# Nanobody variants against a phosphopantetheine-binding protein

The target is a phosphopantetheine-binding protein from *Micromonospora zamorensis*.

Target sequence: MSEVVAEAALRAHVLEQLVQIWREVLKVEDVAVEETLPDLGARSILIVELAVRIKDRLGADVPLEEFLAASSLREFAGTVASLRDGTARP

Starting nanobody, numbered sequentially along the chain: EVQLVESGGGLVQPGGSLRLSCVGSGRTLSKSIVGWYRQAPGQEPEFLARIFSSGSTTYADSVKGRFTISRDLAKSTVYLQMDYLKPEDTAVYYCNAFNPASFRRAWGQGTQVTVSS

Here is the predicted structure of the unmutated complex.
Amino acid sequence: MSEVVAEAALRAHVLEQLVQIWREVLKVEDVAVEETLPDLGARSILIVELAVRIKDRLGADVPLEEFLAASSLREFAGTVASLRDGTARP
Amino acid sequence: EVQLVESGGGLVQPGGSLRLSCVGSGRTLSKSIVGWYRQAPGQEPEFLARIFSSGSTTYADSVKGRFTISRDLAKSTVYLQMDYLKPEDTAVYYCNAFNPASFRRAWGQGTQVTVSS
Repeated sequence: MSEVVAEAALRAHVLEQLVQIWREVLKVEDVAVEETLPDLGARSILIVELAVRIKDRLGADVPLEEFLAASSLREFAGTVASLRDGTARP
Repeated sequence: EVQLVESGGGLVQPGGSLRLSCVGSGRTLSKSIVGWYRQAPGQEPEFLARIFSSGSTTYADSVKGRFTISRDLAKSTVYLQMDYLKPEDTAVYYCNAFNPASFRRAWGQGTQVTVSS
């Protein structure tokens, strides 16, 4: 599998998991992946709960400020995926 | 596409300090997650420090308290300040830029750091 295809699959898997986490924590059915995380309801104390679940399920320890910095849930999935690569090589 | 060039490596005595620079060209680093890694001969690359697009930083436990990552976006540069250096810090140091929107990654060519009395 090419590196491009493998990376796309990882991003898609991470995004699917984030959508499930959003549905569970925020009690919403529709998660628009192109919206910002605050627009999807990630505010205040809920950011902490989202971060805990992301660490638990995806092994990614994301600084809380990143929840406000990402331009979309899709972009945030890229950030999360990048943190799961423990064997990055030059 | 961004291209990265590391500099600032060299020979330093134990207990000394160095500041590495990672200069990006072709696009700004403001949308990238930039990390520093090192690799000693015969070893796997080791993550050291990361600065996110928000400015938040994270560090590997092995360097926490001794290394500091920072950036100057106007100069398209990310720095690694390394204090109280030890012989075990001897390695080639690389920077890496990852754009989470495009899923693109770029590596620099590396800069040698040697800590020896």

All structures and binding outcomes here are computed predictions, not measurements.

## 1. R50K

Is R50K predicted to be a neutral change for binding? No, it is detrimental, and the starting design remains the incumbent. R50, in the binder's CDR2, rests against target L83, whereas the lysine variant cannot be placed reliably. Both residues are positive, so arginine's reach or flat guanidinium group probably matters beyond its charge.

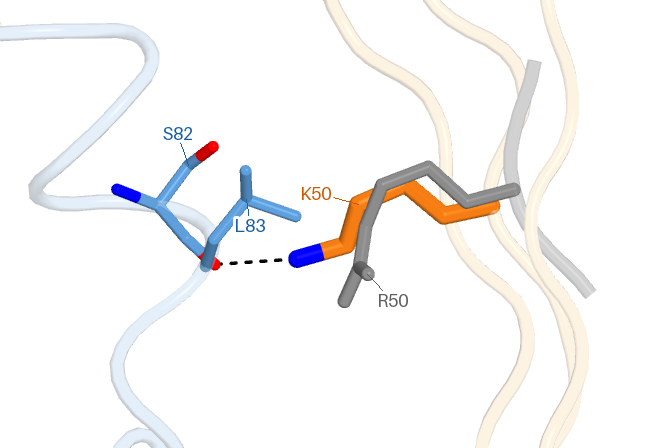
R50K near target S82 and L83, with the old side chain gray, the new one orange and target residues blue. Dashes in these pictures mark polar contacts in a single prediction; the description keeps to bonds found in a majority of the models.

## 2. S54N

Is predicted binding diminished in the S54N variant? Yes, greatly. S54 in CDR2 hydrogen-bonds to target E66, partly through backbone atoms. With asparagine, no dependable binding arrangement emerges. An amide can also donate hydrogen bonds, but it may be too bulky for this close approach.

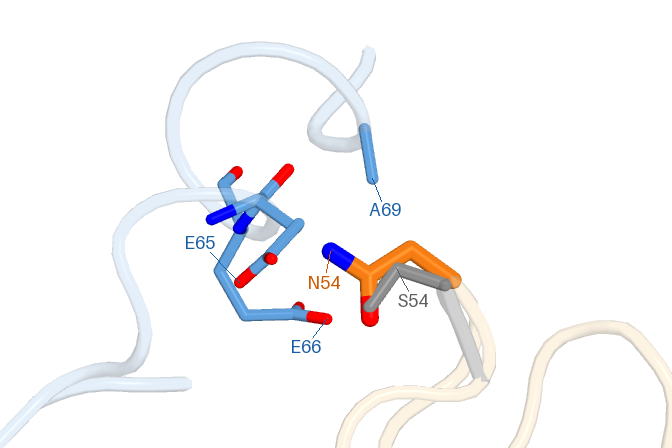
S54N laid onto the earlier design's pose, near target E65, E66 and A69.

## 3. S56Y

Is the S56Y variant expected to keep, gain or lose binding? It is likely to keep it, and the incumbent stays. S56 in CDR2 touches target P63 and hydrogen-bonds to target E65. Tyrosine gives up that bond but lies against both residues, so its larger surface may compensate.

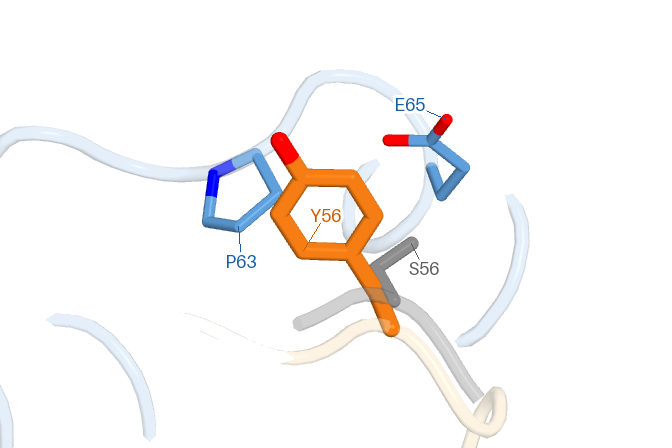
S56Y beside target P63 and E65.

## 4. S53R

Would swapping the incumbent for the S53R variant improve predicted binding? No, it is a lateral move. S53 in CDR2 only grazes target E66 and A69. Arginine forms a salt bridge with target E75, and binder R105 gains one with target D85. Exposed ion pairs may barely repay the cost of shedding water.

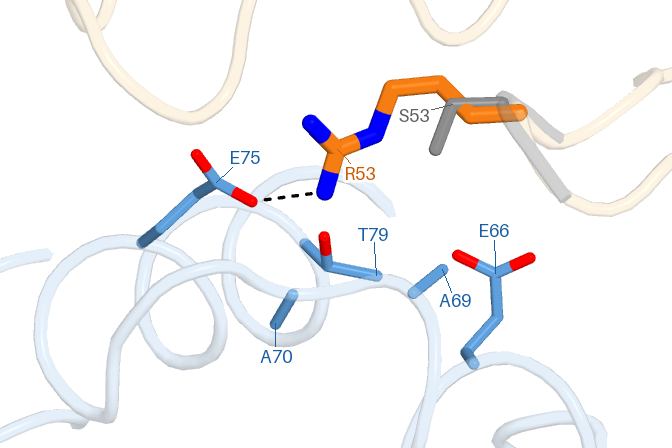
S53R with target E66, A69, A70, E75 and T79.

## 5. N99D

Is the N99D variant predicted to bind more strongly than the incumbent, or more weakly? Neither: the two are about equivalent. This CDR3 position makes no lasting target contact as asparagine or aspartate, which probably explains why the added charge matters little.

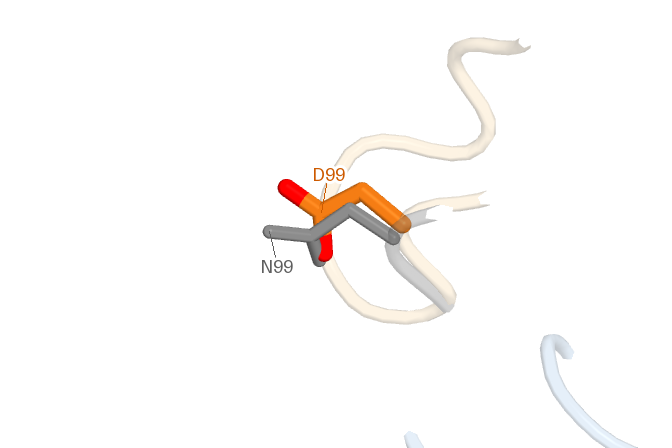
N99D, with no target residue close enough to draw.

## 6. F98R

Is F98R a neutral change for predicted binding? No, it is severely detrimental. F98 in CDR3 lies against G78 and S82 on a target helix, and the arginine variant has no trustworthy modelled position. Such small residues offer a shallow surface that plausibly suits a flat ring better than a flexible, charged chain.

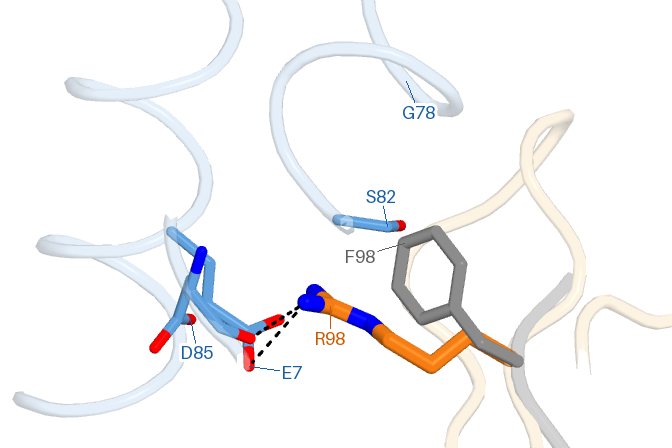
F98R near target E7, G78, S82 and D85.

## 7. R105K

Does the R105K variant show diminished binding in the prediction? No, it is about level, and the incumbent holds. R105 in CDR3 only brushes target S82 and D85, while lysine forms salt bridges with target E7 and D85. However, binder W107 loses its hydrogen bond to the backbone of target R89, which may offset the gain.

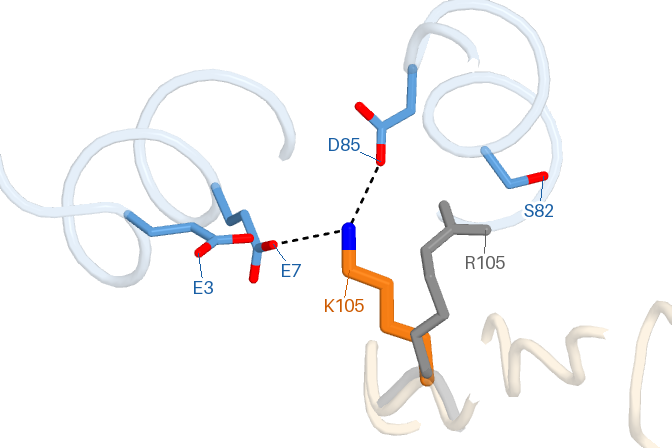
R105K with target E3, E7, S82 and D85.

## 8. F103G

Should we expect the F103G variant to keep, gain or lose binding? It is likely to keep it, without displacing the incumbent. F103 in CDR3 contacts target E7, R11, G78 and A81, whereas glycine scarcely reaches R11. Binder F52, Y94 and P100 also lose touch with target T79, P90 and G78, respectively. The contacts do not explain this tolerance, but the ring appears dispensable.

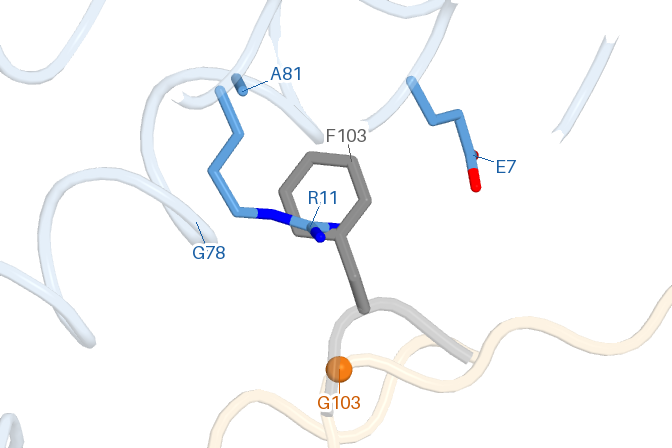
F103G near target E7, R11, G78 and A81.

## 9. F52I

Would replacing the incumbent with the F52I variant improve predicted binding? No, it is a major setback. F52 in CDR2 spans target P63, E66, T79 and L83, and isoleucine leaves the placement uncertain. Hydrophobicity alone seems insufficient: a shorter, branched side chain probably cannot cover the same patch.

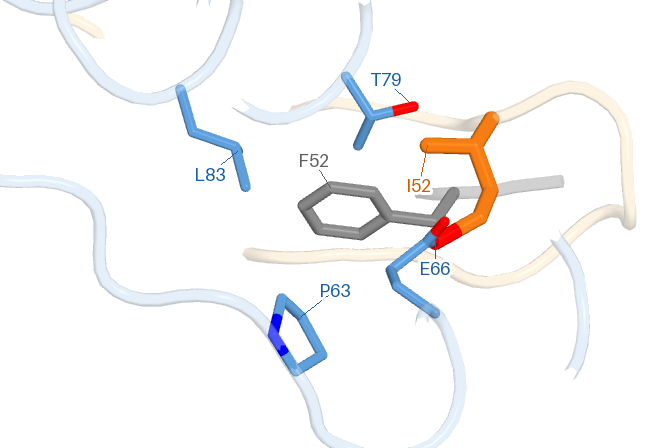
F52I among target P63, E66, T79 and L83.

## 10. F98E

Which better describes the F98E variant, a stronger or a weaker predicted binder? A much weaker one. The ring that covers target G78 and S82 is gone, and no reliable complex results. Both charges now fare badly here, suggesting that the trouble is losing the ring or burying a charge of either sign.

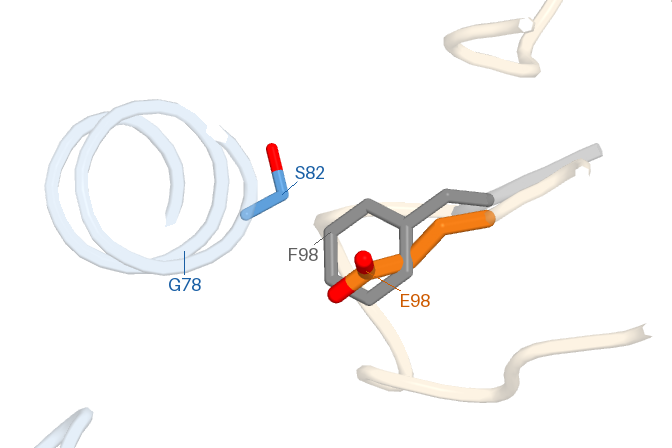
F98E beside target G78 and S82.

## 11. I33N

Is I33N expected to leave binding unaffected? No, it is very harmful. I33 in CDR1 sits against target T79, which binder F52 and P100 also touch. The asparagine variant cannot be positioned with confidence, perhaps because a polar amide disrupts this nonpolar cluster.

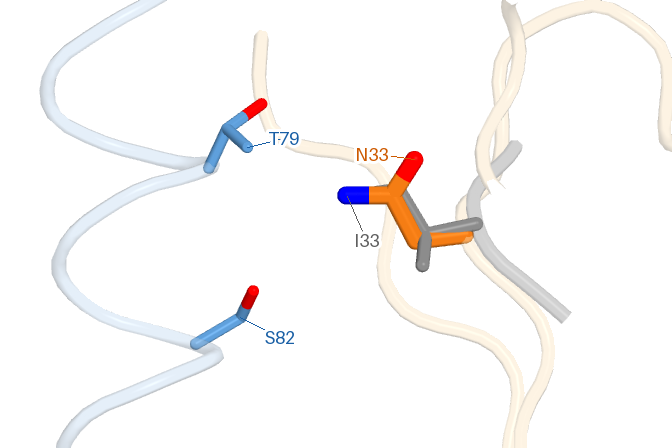
I33N near target T79 and S82.

## 12. T58Q

Is modelled binding diminished in the T58Q variant? No, it is enhanced, and this variant becomes the incumbent. T58 in CDR2 makes only glancing contact with target P63. Glutamine settles against P63 and hydrogen-bonds to the backbone of target D61. Its extra length probably lets the amide reach a backbone group that the target loop leaves available.

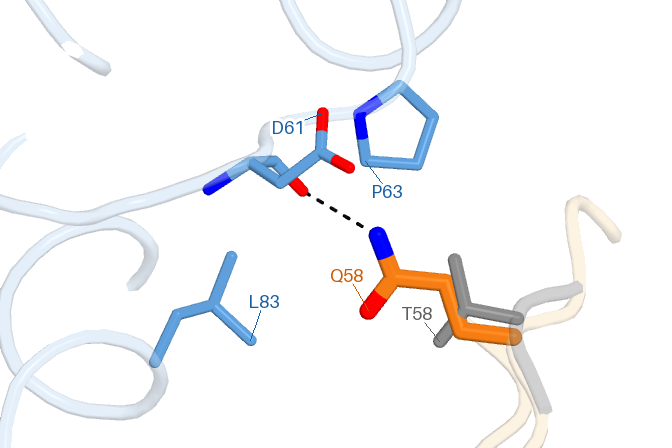
T58Q with target D61, P63 and L83.

## 13. F103L

Is F103L, added to T58Q, expected to keep, gain or lose binding? It is likely to gain, and the new incumbent carries both changes. Leucine retains phenylalanine's contacts with target E7 and R11, trading G78 and A81 for A8. Binder R105 gains a salt bridge with target E7, binder S54 meets target E65, and binder F98 leaves target G78.

Since glycine matches phenylalanine here, the ring may cost as much as it contributes. Leucine may supply nonpolar contact with an easier fit.

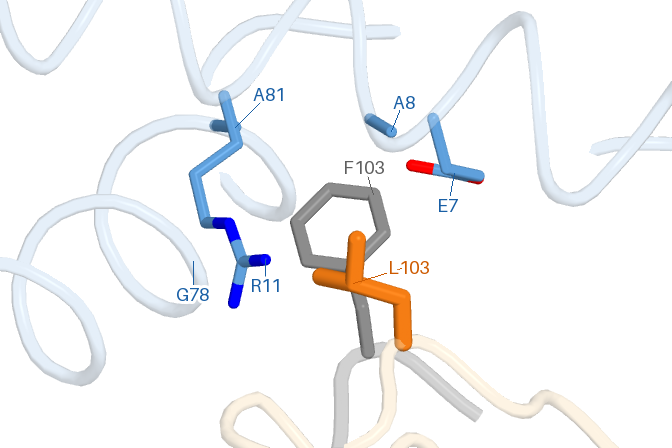
F103L near target E7, A8, R11, G78 and A81.

## 14. S56V

Would exchanging the incumbent for its S56V variant improve predicted binding? No, it is a sideways step, and serine stays. Valine touches target P63 and E65 but lacks serine's hydrogen bond to E65. Binder S54 also loses its contact with E65 and its backbone hydrogen bond to target E66. As with tyrosine, added packing may make up for lost bonding.

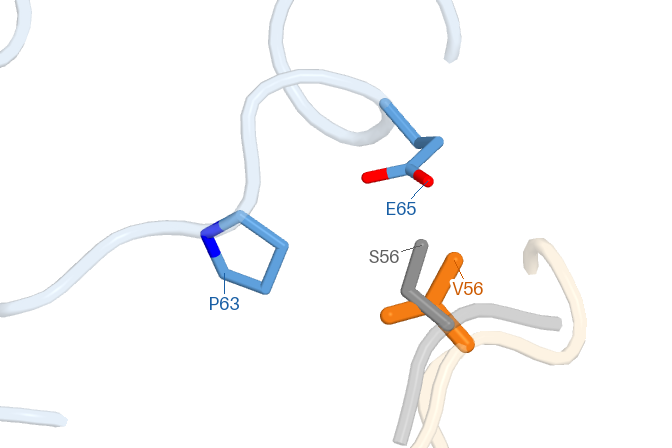
S56V beside target P63 and E65.

## 15. F52N

Is the F52N variant a stronger or a weaker predicted binder than the incumbent? Far weaker. Without the ring across target P63, E66, T79 and L83, the complex again becomes uncertain. Polar asparagine and nonpolar isoleucine both do poorly, pointing to a need for phenylalanine's broad, flat shape.

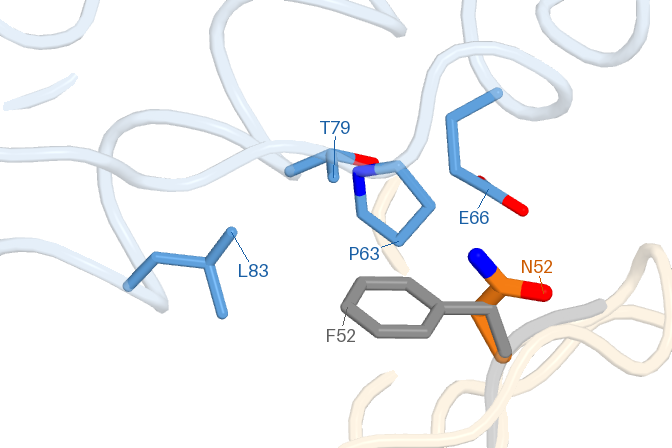
F52N laid onto the earlier design's pose, near target P63, E66, T79 and L83.

## 16. S53L

Is S53L neutral as far as predicted binding goes? No, it is beneficial, and it joins T58Q and F103L in the incumbent. Where serine only skims target E66 and A69, L53 makes a backbone hydrogen bond to E66. Binder P100 gains a backbone hydrogen bond with target R11, while binder Q58 loses contact with target P63.

Leucine's side chain cannot hydrogen-bond, so it may help indirectly by repositioning the loop. Arginine brings no gain here, suggesting that bulk alone is not enough.

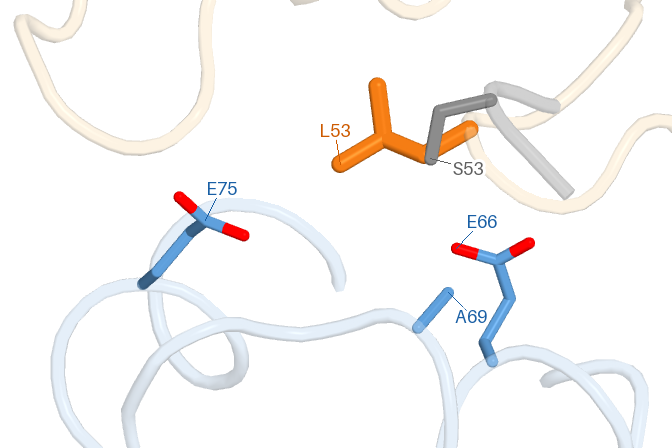
S53L with target E66, A69 and E75.

## What this target wants from a binder

The best design combines S53L, T58Q and F103L. It is predicted to bind far better than the starting nanobody, with a confidently modelled interface.

Final sequence: EVQLVESGGGLVQPGGSLRLSCVGSGRTLSKSIVGWYRQAPGQEPEFLARIFLSGSTQYADSVKGRFTISRDLAKSTVYLQMDYLKPEDTAVYYCNAFNPASLRRAWGQGTQVTVSS

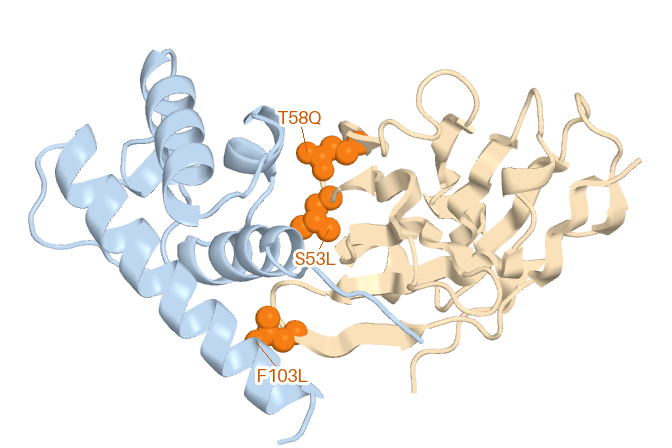
The final complex, with the target pale blue, the binder pale orange and side chains that differ from the start as orange spheres.

The predictions favor a largely nonpolar core against the target helix bearing T79, S82 and L83. That means phenylalanine at binder positions 52 and 98, isoleucine at 33, and arginine rather than lysine at 50. Binder P100, A101 and W107 also contribute contacts, the last to the target's A88–P90 tail, but these positions are untested.

Around that core, the predictions favor a small serine at binder position 54 to bond with target E66, and leucine beside it at 53. Glutamine at 58 reaches the backbone of target D61, and leucine at 103 fits against target E7, A8 and R11. Binder positions 56, 99 and 105 tolerate the replacements tried.

The changes predicted to do most harm are removing either core ring, putting an amide at 33 and enlarging S54 to asparagine. Although the target surface is rich in acidic residues, the new salt bridges from S53R and R105K bring no clear predicted gain.